Researcher: The starting design is a 71-residue minibinder against a DUF6285 domain-containing protein from a Chloroflexota bacterium.

Target sequence: MAEQHGALDGLDGVELLRIASETLMEQVGPAVPGDRRYELLMANNAIGIASRELEAGEGPGRAALARLEALYGESPTDDDWRGRLSELTARFAADIRSGAFDEGPRRDAALAHVREATLDAVRVGNPRYLQRRGIE

Starting design: MDEEYELEEALFELAVKYMGLDPENPEDREEIKELFFSIVGAYVLKKAFKSGDFGIIDEFFEEALERLKNQ

Here is the predicted structure of the unmutated complex.
């Protein structure tokens, strides 16, 4: 099993991040001065976020794009879906901030997207939050 | 506030509203803070590492909280 760790494996990034996190906390952490422990913990937190983002893959982003396309009446995107997601996300953020969805026929769909996008963000950022709140 | 995370901050603000959390209620403050960092944490951490000043993490939260109170 230990010999399966190869540079050509598409999941090596997640494994390397886990190893880096363990090495930092187990071997570097004990030598870190107390007034620097906060920075170490935050670096380790960032590593965890990156690892979970890699594990999540394309599914959440593609689902988010589909919801935004439906919200705005846009045709499904076949190429450069990441670019399109970025464009519609920026539009949605501006519309949220301006109050465009506070009332009207698109309010329920906008709320559903906020809920699902927030859950996707929290699954990457702090999945224990969902467990502690009984949401997942 | 940096334009690069406007969506995440907007999601945080709406999530607070739709979860029924009250930014004026001290009992909700810790949950709002945890939700903030669960959604926006990656961007806040990037800023702290680039600046070398981890005190800005709390500043980002306090600014976001004040925006909620003014809505």
């Amino acid at each position: 099993m230990a010999e399966q760790h190869g540079a050509l494996d598409g999941l090596d990034g997640v494994e390397l991040l886990r190893i880096a996190s363990e090495t930092l906390m187990e071997q570097v952490g004990p030598a870190v001065p107390g007034d620097r422990r906060y920075e170490l913990l935050m670096a380790n937190n960032a590593i965890g976020i990156a690892s979970r983002e890699l594990e999540a893959g394309e599914g959440p982003g593609r689902a988010a794009l589909a919801r935004l396309e439906a919200l705005y009446g846009e045709s499904p995107t076949d190429d450069d879906w990441r670019g399109r997601l970025s464009e519609l996300t920026a539009r949605f953020a501006a519309d949220i901030r301006s109050g465009a969805f506070d009332e009207g026929p698109r309010r329920d769909a906008a709320l559903a997207h906020v809920r699902e996008a927030t859950l996707d963000a929290v699954r990457v950022g702090n999945p224990r939050y969902l467990q502690r709140r009984g949401i997942e | 506030m940096d334009e690069e995370y406007e969506l995440e901050e907007a999601l945080f603000e709406l999530a607070v509203k739709y979860m029924g959390l009250d930014p004026e209620n001290p009992e909700d403050r810790e949950e709002i803070k945890e939700l903030f960092f669960s959604i926006v944490g990656a961007y806040v951490l990037k800023k702290a590492f680039k600046s070398g000043d981890f005190g800005i993490i709390d500043e980002f939260f306090e600014e976001a909280l004040e925006r909620l109170k003014n809505q």

How does it sit?

Modeller: Every structure and outcome here is predicted, and none rests on a binding measurement. The binder's first helix lies along target Thr89, Ile96, Arg97 and Val114. Its second runs from target Arg133 and Tyr129 toward Met42 and Ala46, and its third meets target Glu39 and Met42.

Researcher: With that as the baseline, what about swapping binder glutamate 34 to leucine?

Modeller: The swap is predicted to be neutral. Glu34 forms salt bridges with target Arg132 and Arg133. Leucine gives these up but packs against target Arg132 and still against Tyr129, which may compensate. The baseline stays.

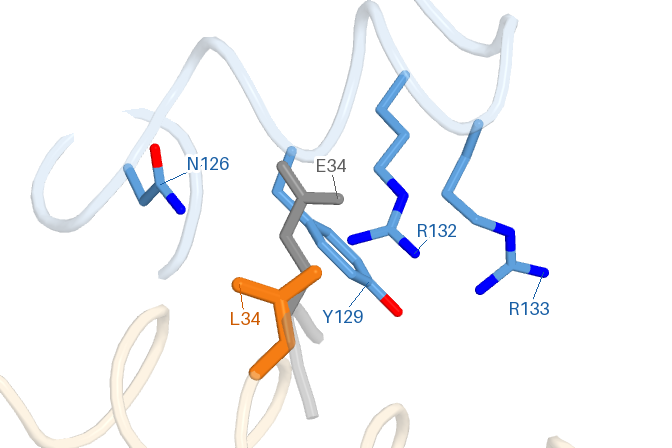
Glutamate 34 to leucine near target Tyr129, Arg132 and Arg133, with the old side chain gray, the new one orange and target residues blue. Here and below, any dashes link polar atoms that lie close in one sampled model; the discussion ignores those that don't recur across predictions.

Researcher: And leucine 14 to alanine, in the first helix?

Modeller: Predicted binding is much stronger. Leucine touches target Ile96 and Val114, while alanine touches just Val114. Elsewhere, binder Lys17 pairs with target Asp102, Leu7 reaches target Ala90, and Ile39 shifts from target Thr118 to Ala121, though Glu9 loses target Arg97. The smaller side chain may let the helix settle better. This candidate becomes the baseline.

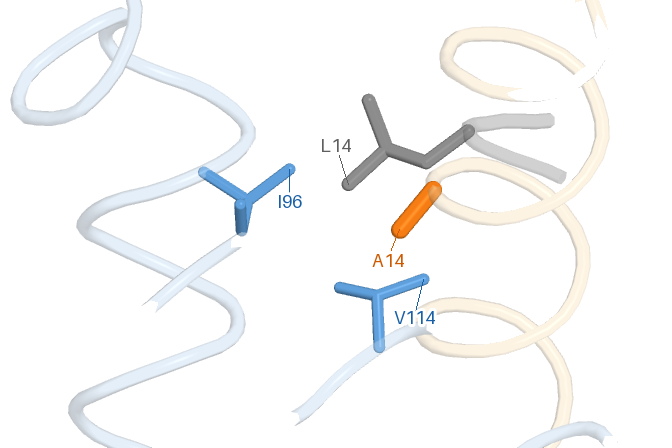
Leucine 14 to alanine beside target Ile96 and Val114.

Researcher: Leucine 35 to methionine, in the second helix?

Modeller: That is computed to be unfavorable. Leucine rests against target Tyr129, which methionine only grazes. The branched side chain probably fits the ring better than a flexible one.

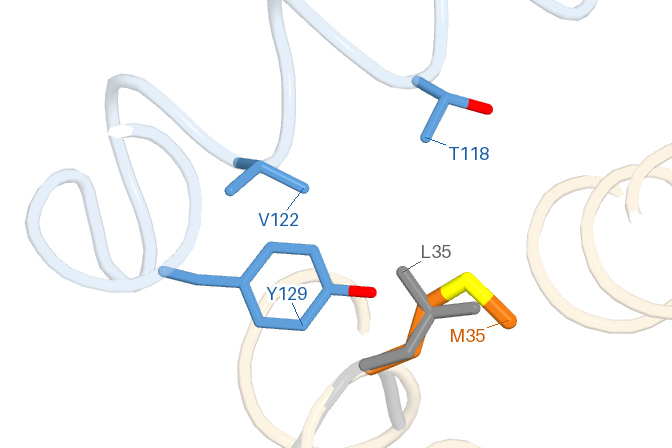
Leucine 35 to methionine near target Thr118, Val122 and Tyr129.

Researcher: What does lysine 47 to glutamate do?

Modeller: Predicted binding is essentially unchanged. Neither residue keeps a contact with the target, which likely explains why reversing the charge matters so little. Lys47 stays.

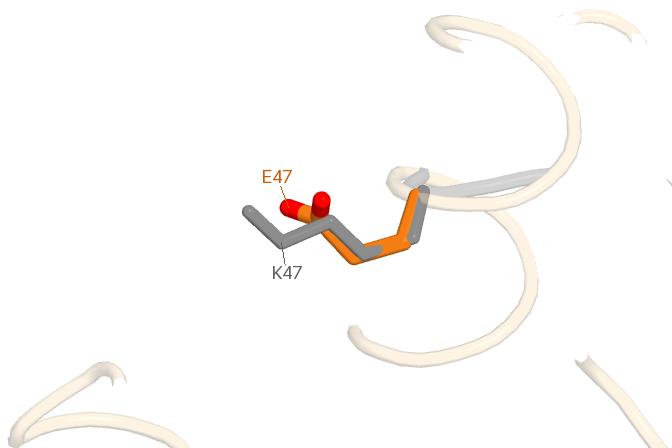
Lysine 47 to glutamate, with no target residue close enough to draw.

Researcher: Leucine 45 to tyrosine, together with phenylalanine 54 to threonine?

Modeller: The pair is predicted to be deleterious. Tyr45 hydrogen-bonds to target Asn45 and reaches Ile49, but gives up leucine's contacts with target Met42 and Ala46. Thr54, in the third helix, also loses Met42. Uncovering that hydrophobic side chain may be costly, though neither swap can be blamed alone.

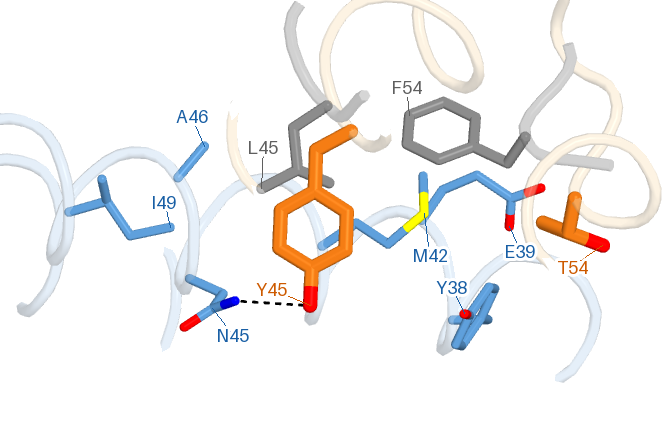
Leucine 45 to tyrosine and phenylalanine 54 to threonine near target Tyr38, Met42, Asn45 and Ile49.

Researcher: How does lysine 17 to asparagine fare?

Modeller: Predicted binding is weaker. Lysine makes a salt bridge with Asp102 in a target loop, whereas the shorter, uncharged asparagine finds no lasting partner. That suggests the charge pair contributes.

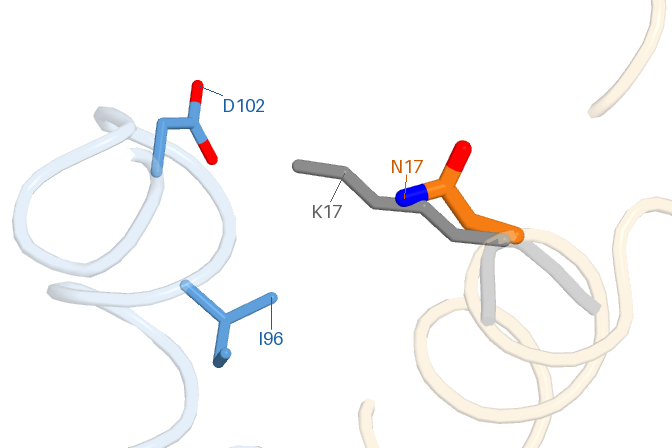
Lysine 17 to asparagine near target Ile96 and Asp102.

Researcher: And phenylalanine 54 to lysine?

Modeller: It is computed to be unfavorable. The ring lies against target Tyr38, Glu39 and Met42. Lysine keeps Tyr38 and forms a salt bridge with Glu39, but leaves Met42. Hydrophobic cover seems worth more here than a charge pair.

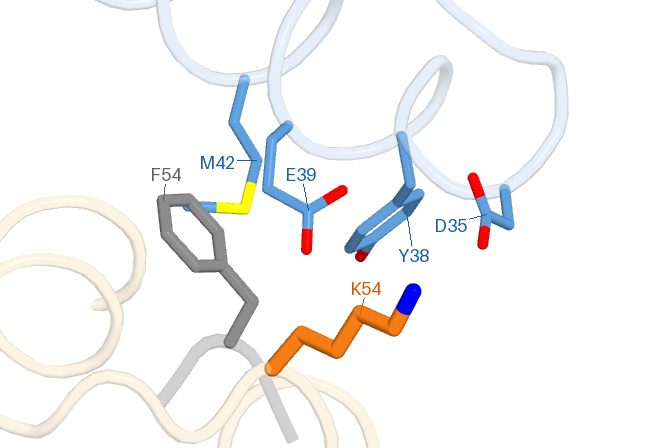
Phenylalanine 54 to lysine beside target Tyr38, Glu39 and Met42.

Researcher: Leucine 7 to phenylalanine, with alanine 10 to serine?

Modeller: Together they are predicted to be deleterious. Phe7 retains target Thr89 but loses Ala90, while Ser10 sits against target Ala93 as alanine does. Either the bulky ring or a hydroxyl against a nonpolar neighbor could be responsible.

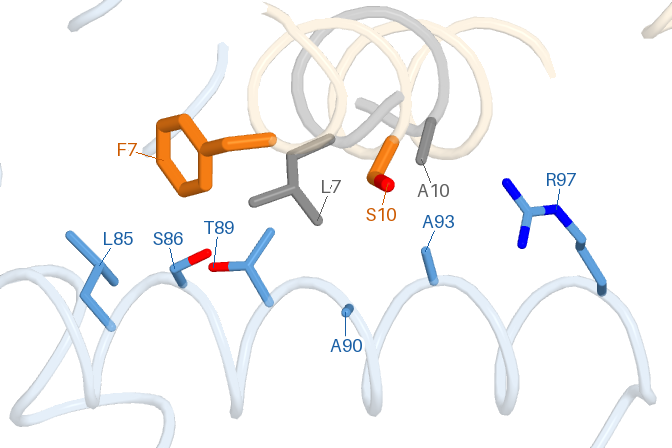
Leucine 7 to phenylalanine and alanine 10 to serine near target Thr89, Ala90 and Ala93.

Researcher: What about glutamate 31 to leucine plus isoleucine 57 to valine?

Modeller: Predicted binding weakens. Leucine can make neither glutamate's hydrogen bond to target Tyr129 nor its salt bridge with Arg133. The shorter Val57 loses target Met42 and hardly reaches Tyr38, and binder Leu35 comes off target Tyr129. Both ends of the interface lose contacts, so the cause is unresolved.

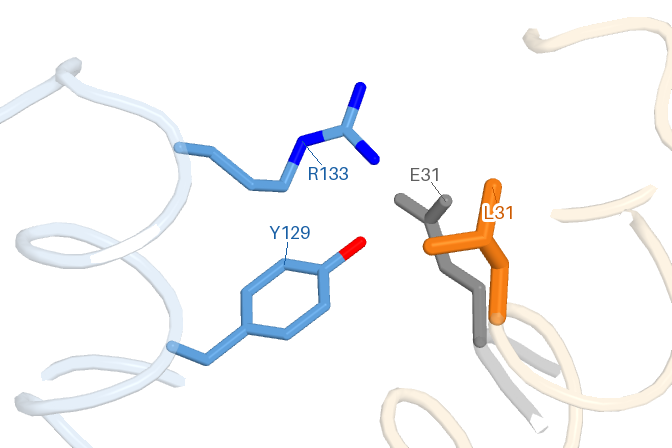
Glutamate 31 to leucine beside target Tyr129 and Arg133.

Researcher: Leucine 35 to lysine?

Modeller: This is computed to be strongly unfavorable. Lysine loses leucine's hold on target Tyr129. Binder Glu34 also leaves that ring, and Ser38 loses its hydrogen bond to target Asn126. As with methionine, weakening this hydrophobic contact seems to unsettle its neighbors, and a charge may add to the cost.

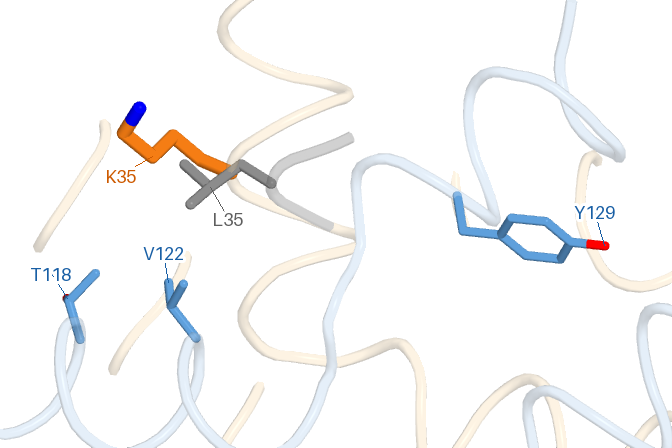
Leucine 35 to lysine near target Val122 and Tyr129.

Researcher: Alanine 42 to tyrosine, along with leucine 45 to tyrosine?

Modeller: The combination is predicted to be deleterious. Tyr42 packs against target Ile49, which alanine only brushes, and Tyr45 adds Ile49 to leucine's contacts. Those gains don't explain the result, although the large rings may crowd each other.

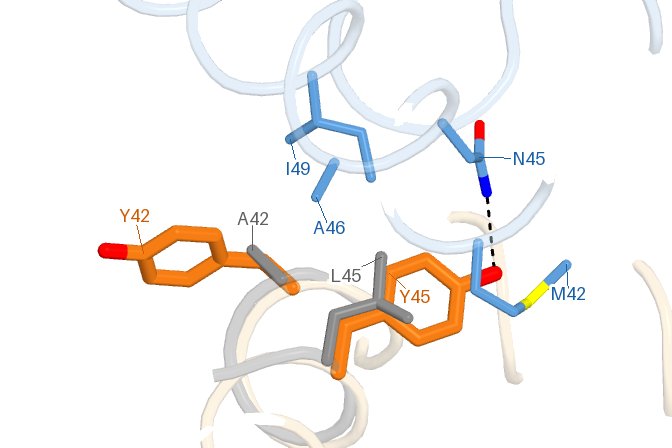
Alanine 42 to tyrosine and leucine 45 to tyrosine near target Met42, Asn45, Ala46 and Ile49.

Researcher: How about serine 38 to leucine?

Modeller: Predicted binding is far weaker. Serine tucks against target Val122 and hydrogen-bonds to Asn126. Leucine touches both and Tyr129 too, but cannot make that bond. Binder Ile39 and Leu45 lose target Ala121 and Asn45 respectively, so the added bulk may push the helix away.

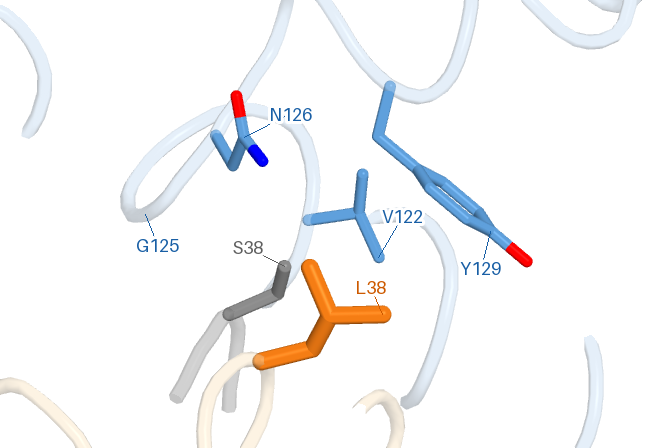
Serine 38 to leucine among target Val122, Gly125, Asn126 and Tyr129.

Researcher: And isoleucine 39 to leucine?

Modeller: The swap is computed to be unfavorable. The side chain moves from target Ala121 to Thr118 and Val122. Both residues are hydrophobic and the same size, so the position of the branch probably matters.

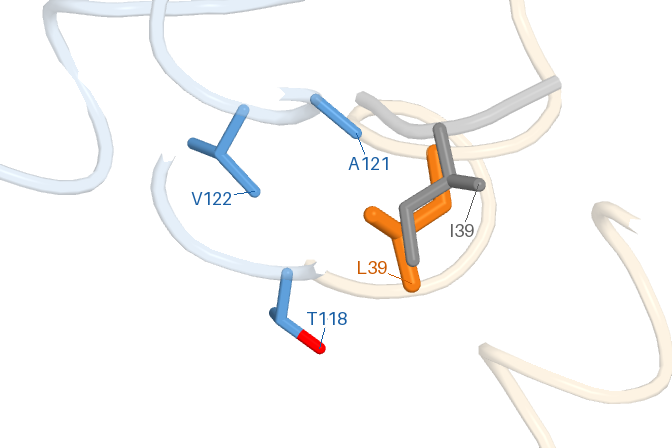
Isoleucine 39 to leucine near target Thr118, Ala121 and Val122.

Researcher: Leucine 7 to isoleucine, with leucine 45 to phenylalanine?

Modeller: This candidate has weaker predicted binding. Ile7 keeps target Thr89 and Ala90, while Phe45 trades target Ala46 for Ile49. Binder Glu9 pairs with target Arg97, but binder Arg67 brings a like charge close to it. No single cause stands out.

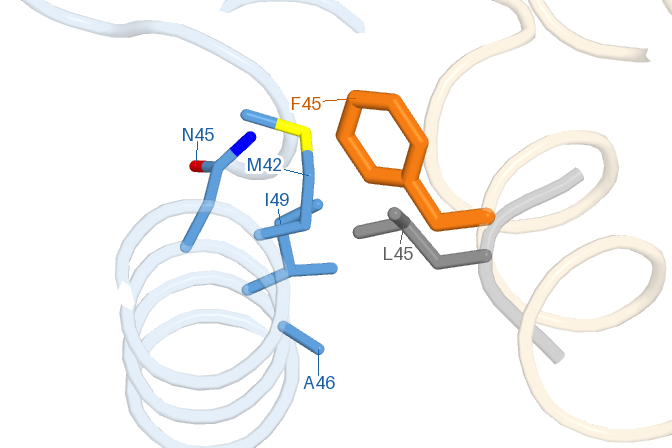
Leucine 45 to phenylalanine near target Met42, Asn45, Ala46 and Ile49.

Researcher: Leucine 45 to glutamine and phenylalanine 54 to leucine?

Modeller: They are jointly predicted to be deleterious. Gln45 hydrogen-bonds to target Asn45 and the backbone of Met42, but loses Ala46. Leu54 keeps target Glu39 while leaving Tyr38 and Met42. The new polar bonds apparently don't repay the lost packing.

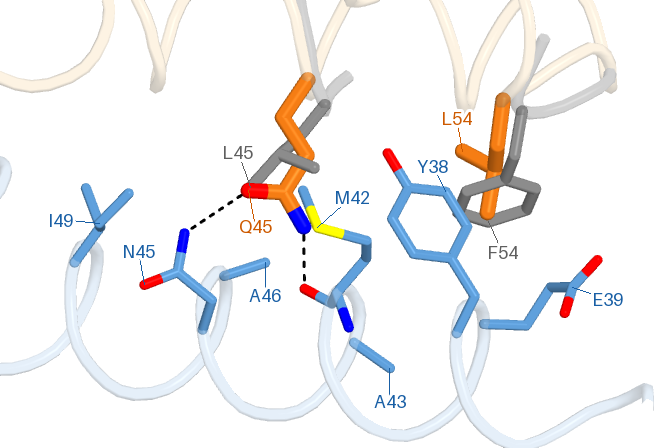
Leucine 45 to glutamine and phenylalanine 54 to leucine near target Tyr38, Glu39, Met42 and Asn45.

Researcher: What of leucine 7 to valine plus glutamate 31 to lysine?

Modeller: The pair is computed to be unfavorable. Val7 preserves the contacts with target Thr89 and Ala90. Lys31 loses glutamate's bonds to target Tyr129 and Arg133 and puts a positive charge near that arginine, while binder Ser38 loses its bond to target Asn126. The charge reversal is a plausible cause, but it isn't isolated.

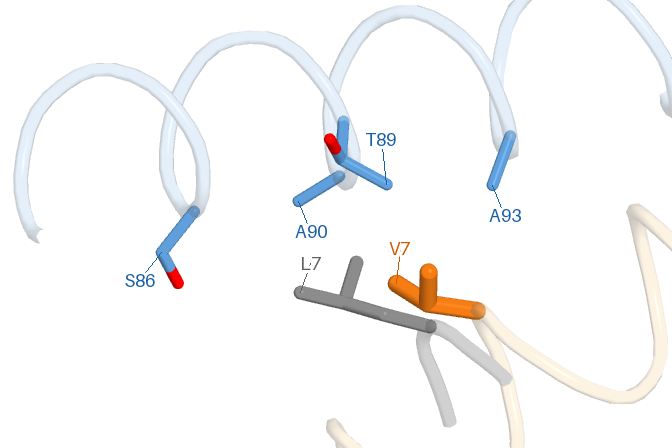
Leucine 7 to valine near target Thr89 and Ala90.

Researcher: Alanine 15 to leucine, in the first helix?

Modeller: Predicted binding drops. Leucine touches target Thr118 just as alanine does, and binder Ile39 loses target Ala121. Extra bulk that offers nothing to the threonine's hydroxyl may be a poor match.

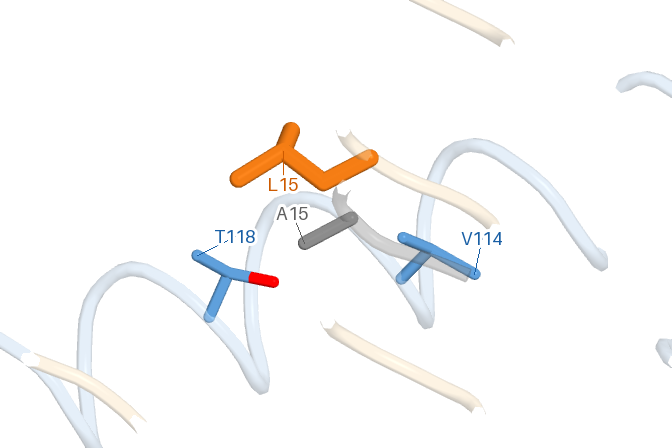
Alanine 15 to leucine beside target Val114 and Thr118.

Researcher: Leucine 7 to asparagine, with alanine 15 to glutamine?

Modeller: The combination is predicted to be beneficial. Asn7 keeps target Thr89 and Ala90, and Gln15 adds a hydrogen bond to target Thr118, which neither alanine nor leucine can offer. Binder Glu6 and Glu9 also form salt bridges with target Arg97. The credit belongs to the pair, and both swaps enter the baseline.

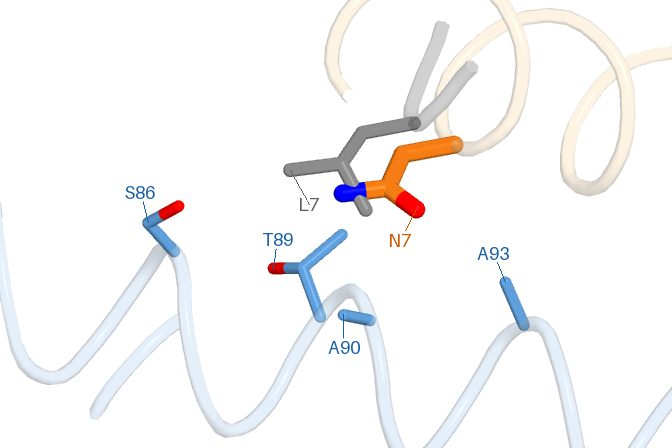
Leucine 7 to asparagine near target Thr89, Ala90 and Ala93.

Researcher: And glutamate 9 to valine?

Modeller: It is computed to be neutral. Valine gives up the salt bridge and scarcely meets target Arg97. Binder Glu6 and Glu13 still pair with that arginine, which may make Glu9 dispensable. The baseline stays.

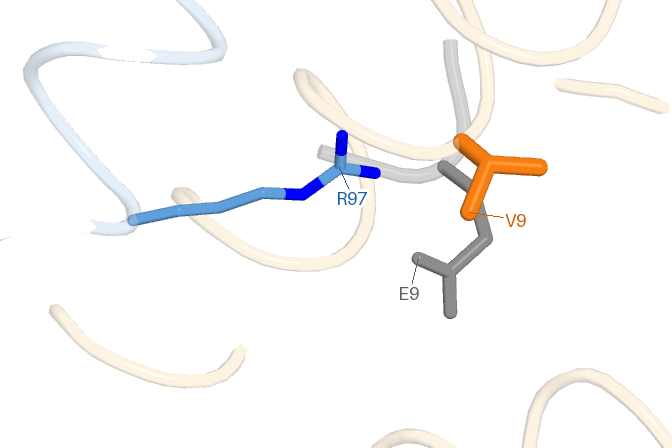
Glutamate 9 to valine beside target Arg97.

Researcher: Which design comes out best overall?

Modeller: The one with leucine 7 to asparagine, leucine 14 to alanine and alanine 15 to glutamine. Its predicted binding is much stronger than the starting design's, and its interface is modelled with confidence.

Final design: MDEEYENEEALFEAQVKYMGLDPENPEDREEIKELFFSIVGAYVLKKAFKSGDFGIIDEFFEEALERLKNQ

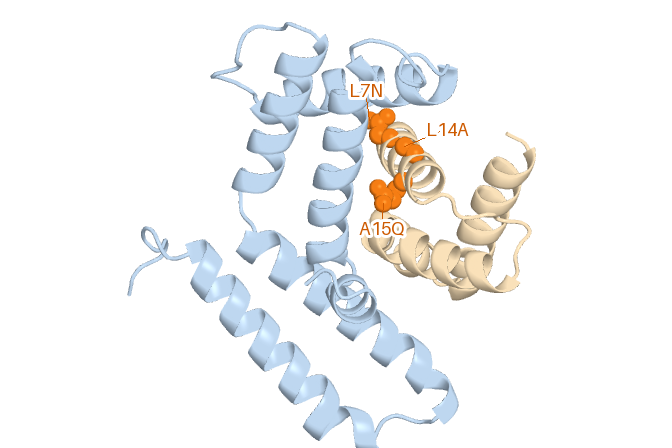
The final complex, with the target pale blue, the binder pale orange and the side chains that differ from the start as orange spheres.

Researcher: So what does this target want from a binder?

Modeller: In the first helix, the predictions favor a small Ala14 against target Ile96 and Val114, a positive Lys17 for target Asp102, and acidic residues around target Arg97. They also favor polar Asn7 and Gln15 as a pair, the latter bonding to target Thr118.

In the second helix, they favor hydrophobic Leu35 on target Tyr129, a small hydrogen-bonding Ser38 by target Asn126, and Ile39 against target Ala121. In the third, they favor aromatic Phe54 over target Met42. Binder Glu31 and Leu45 look worth keeping, though they change only in paired swaps, while binder positions 9, 34 and 47 tolerate the swaps tried.

The predictions argue against leucine at binder positions 14, 15 and 38, against lysine at 35 or 54, and against trading hydrophobic cover of target Met42 for polar contacts.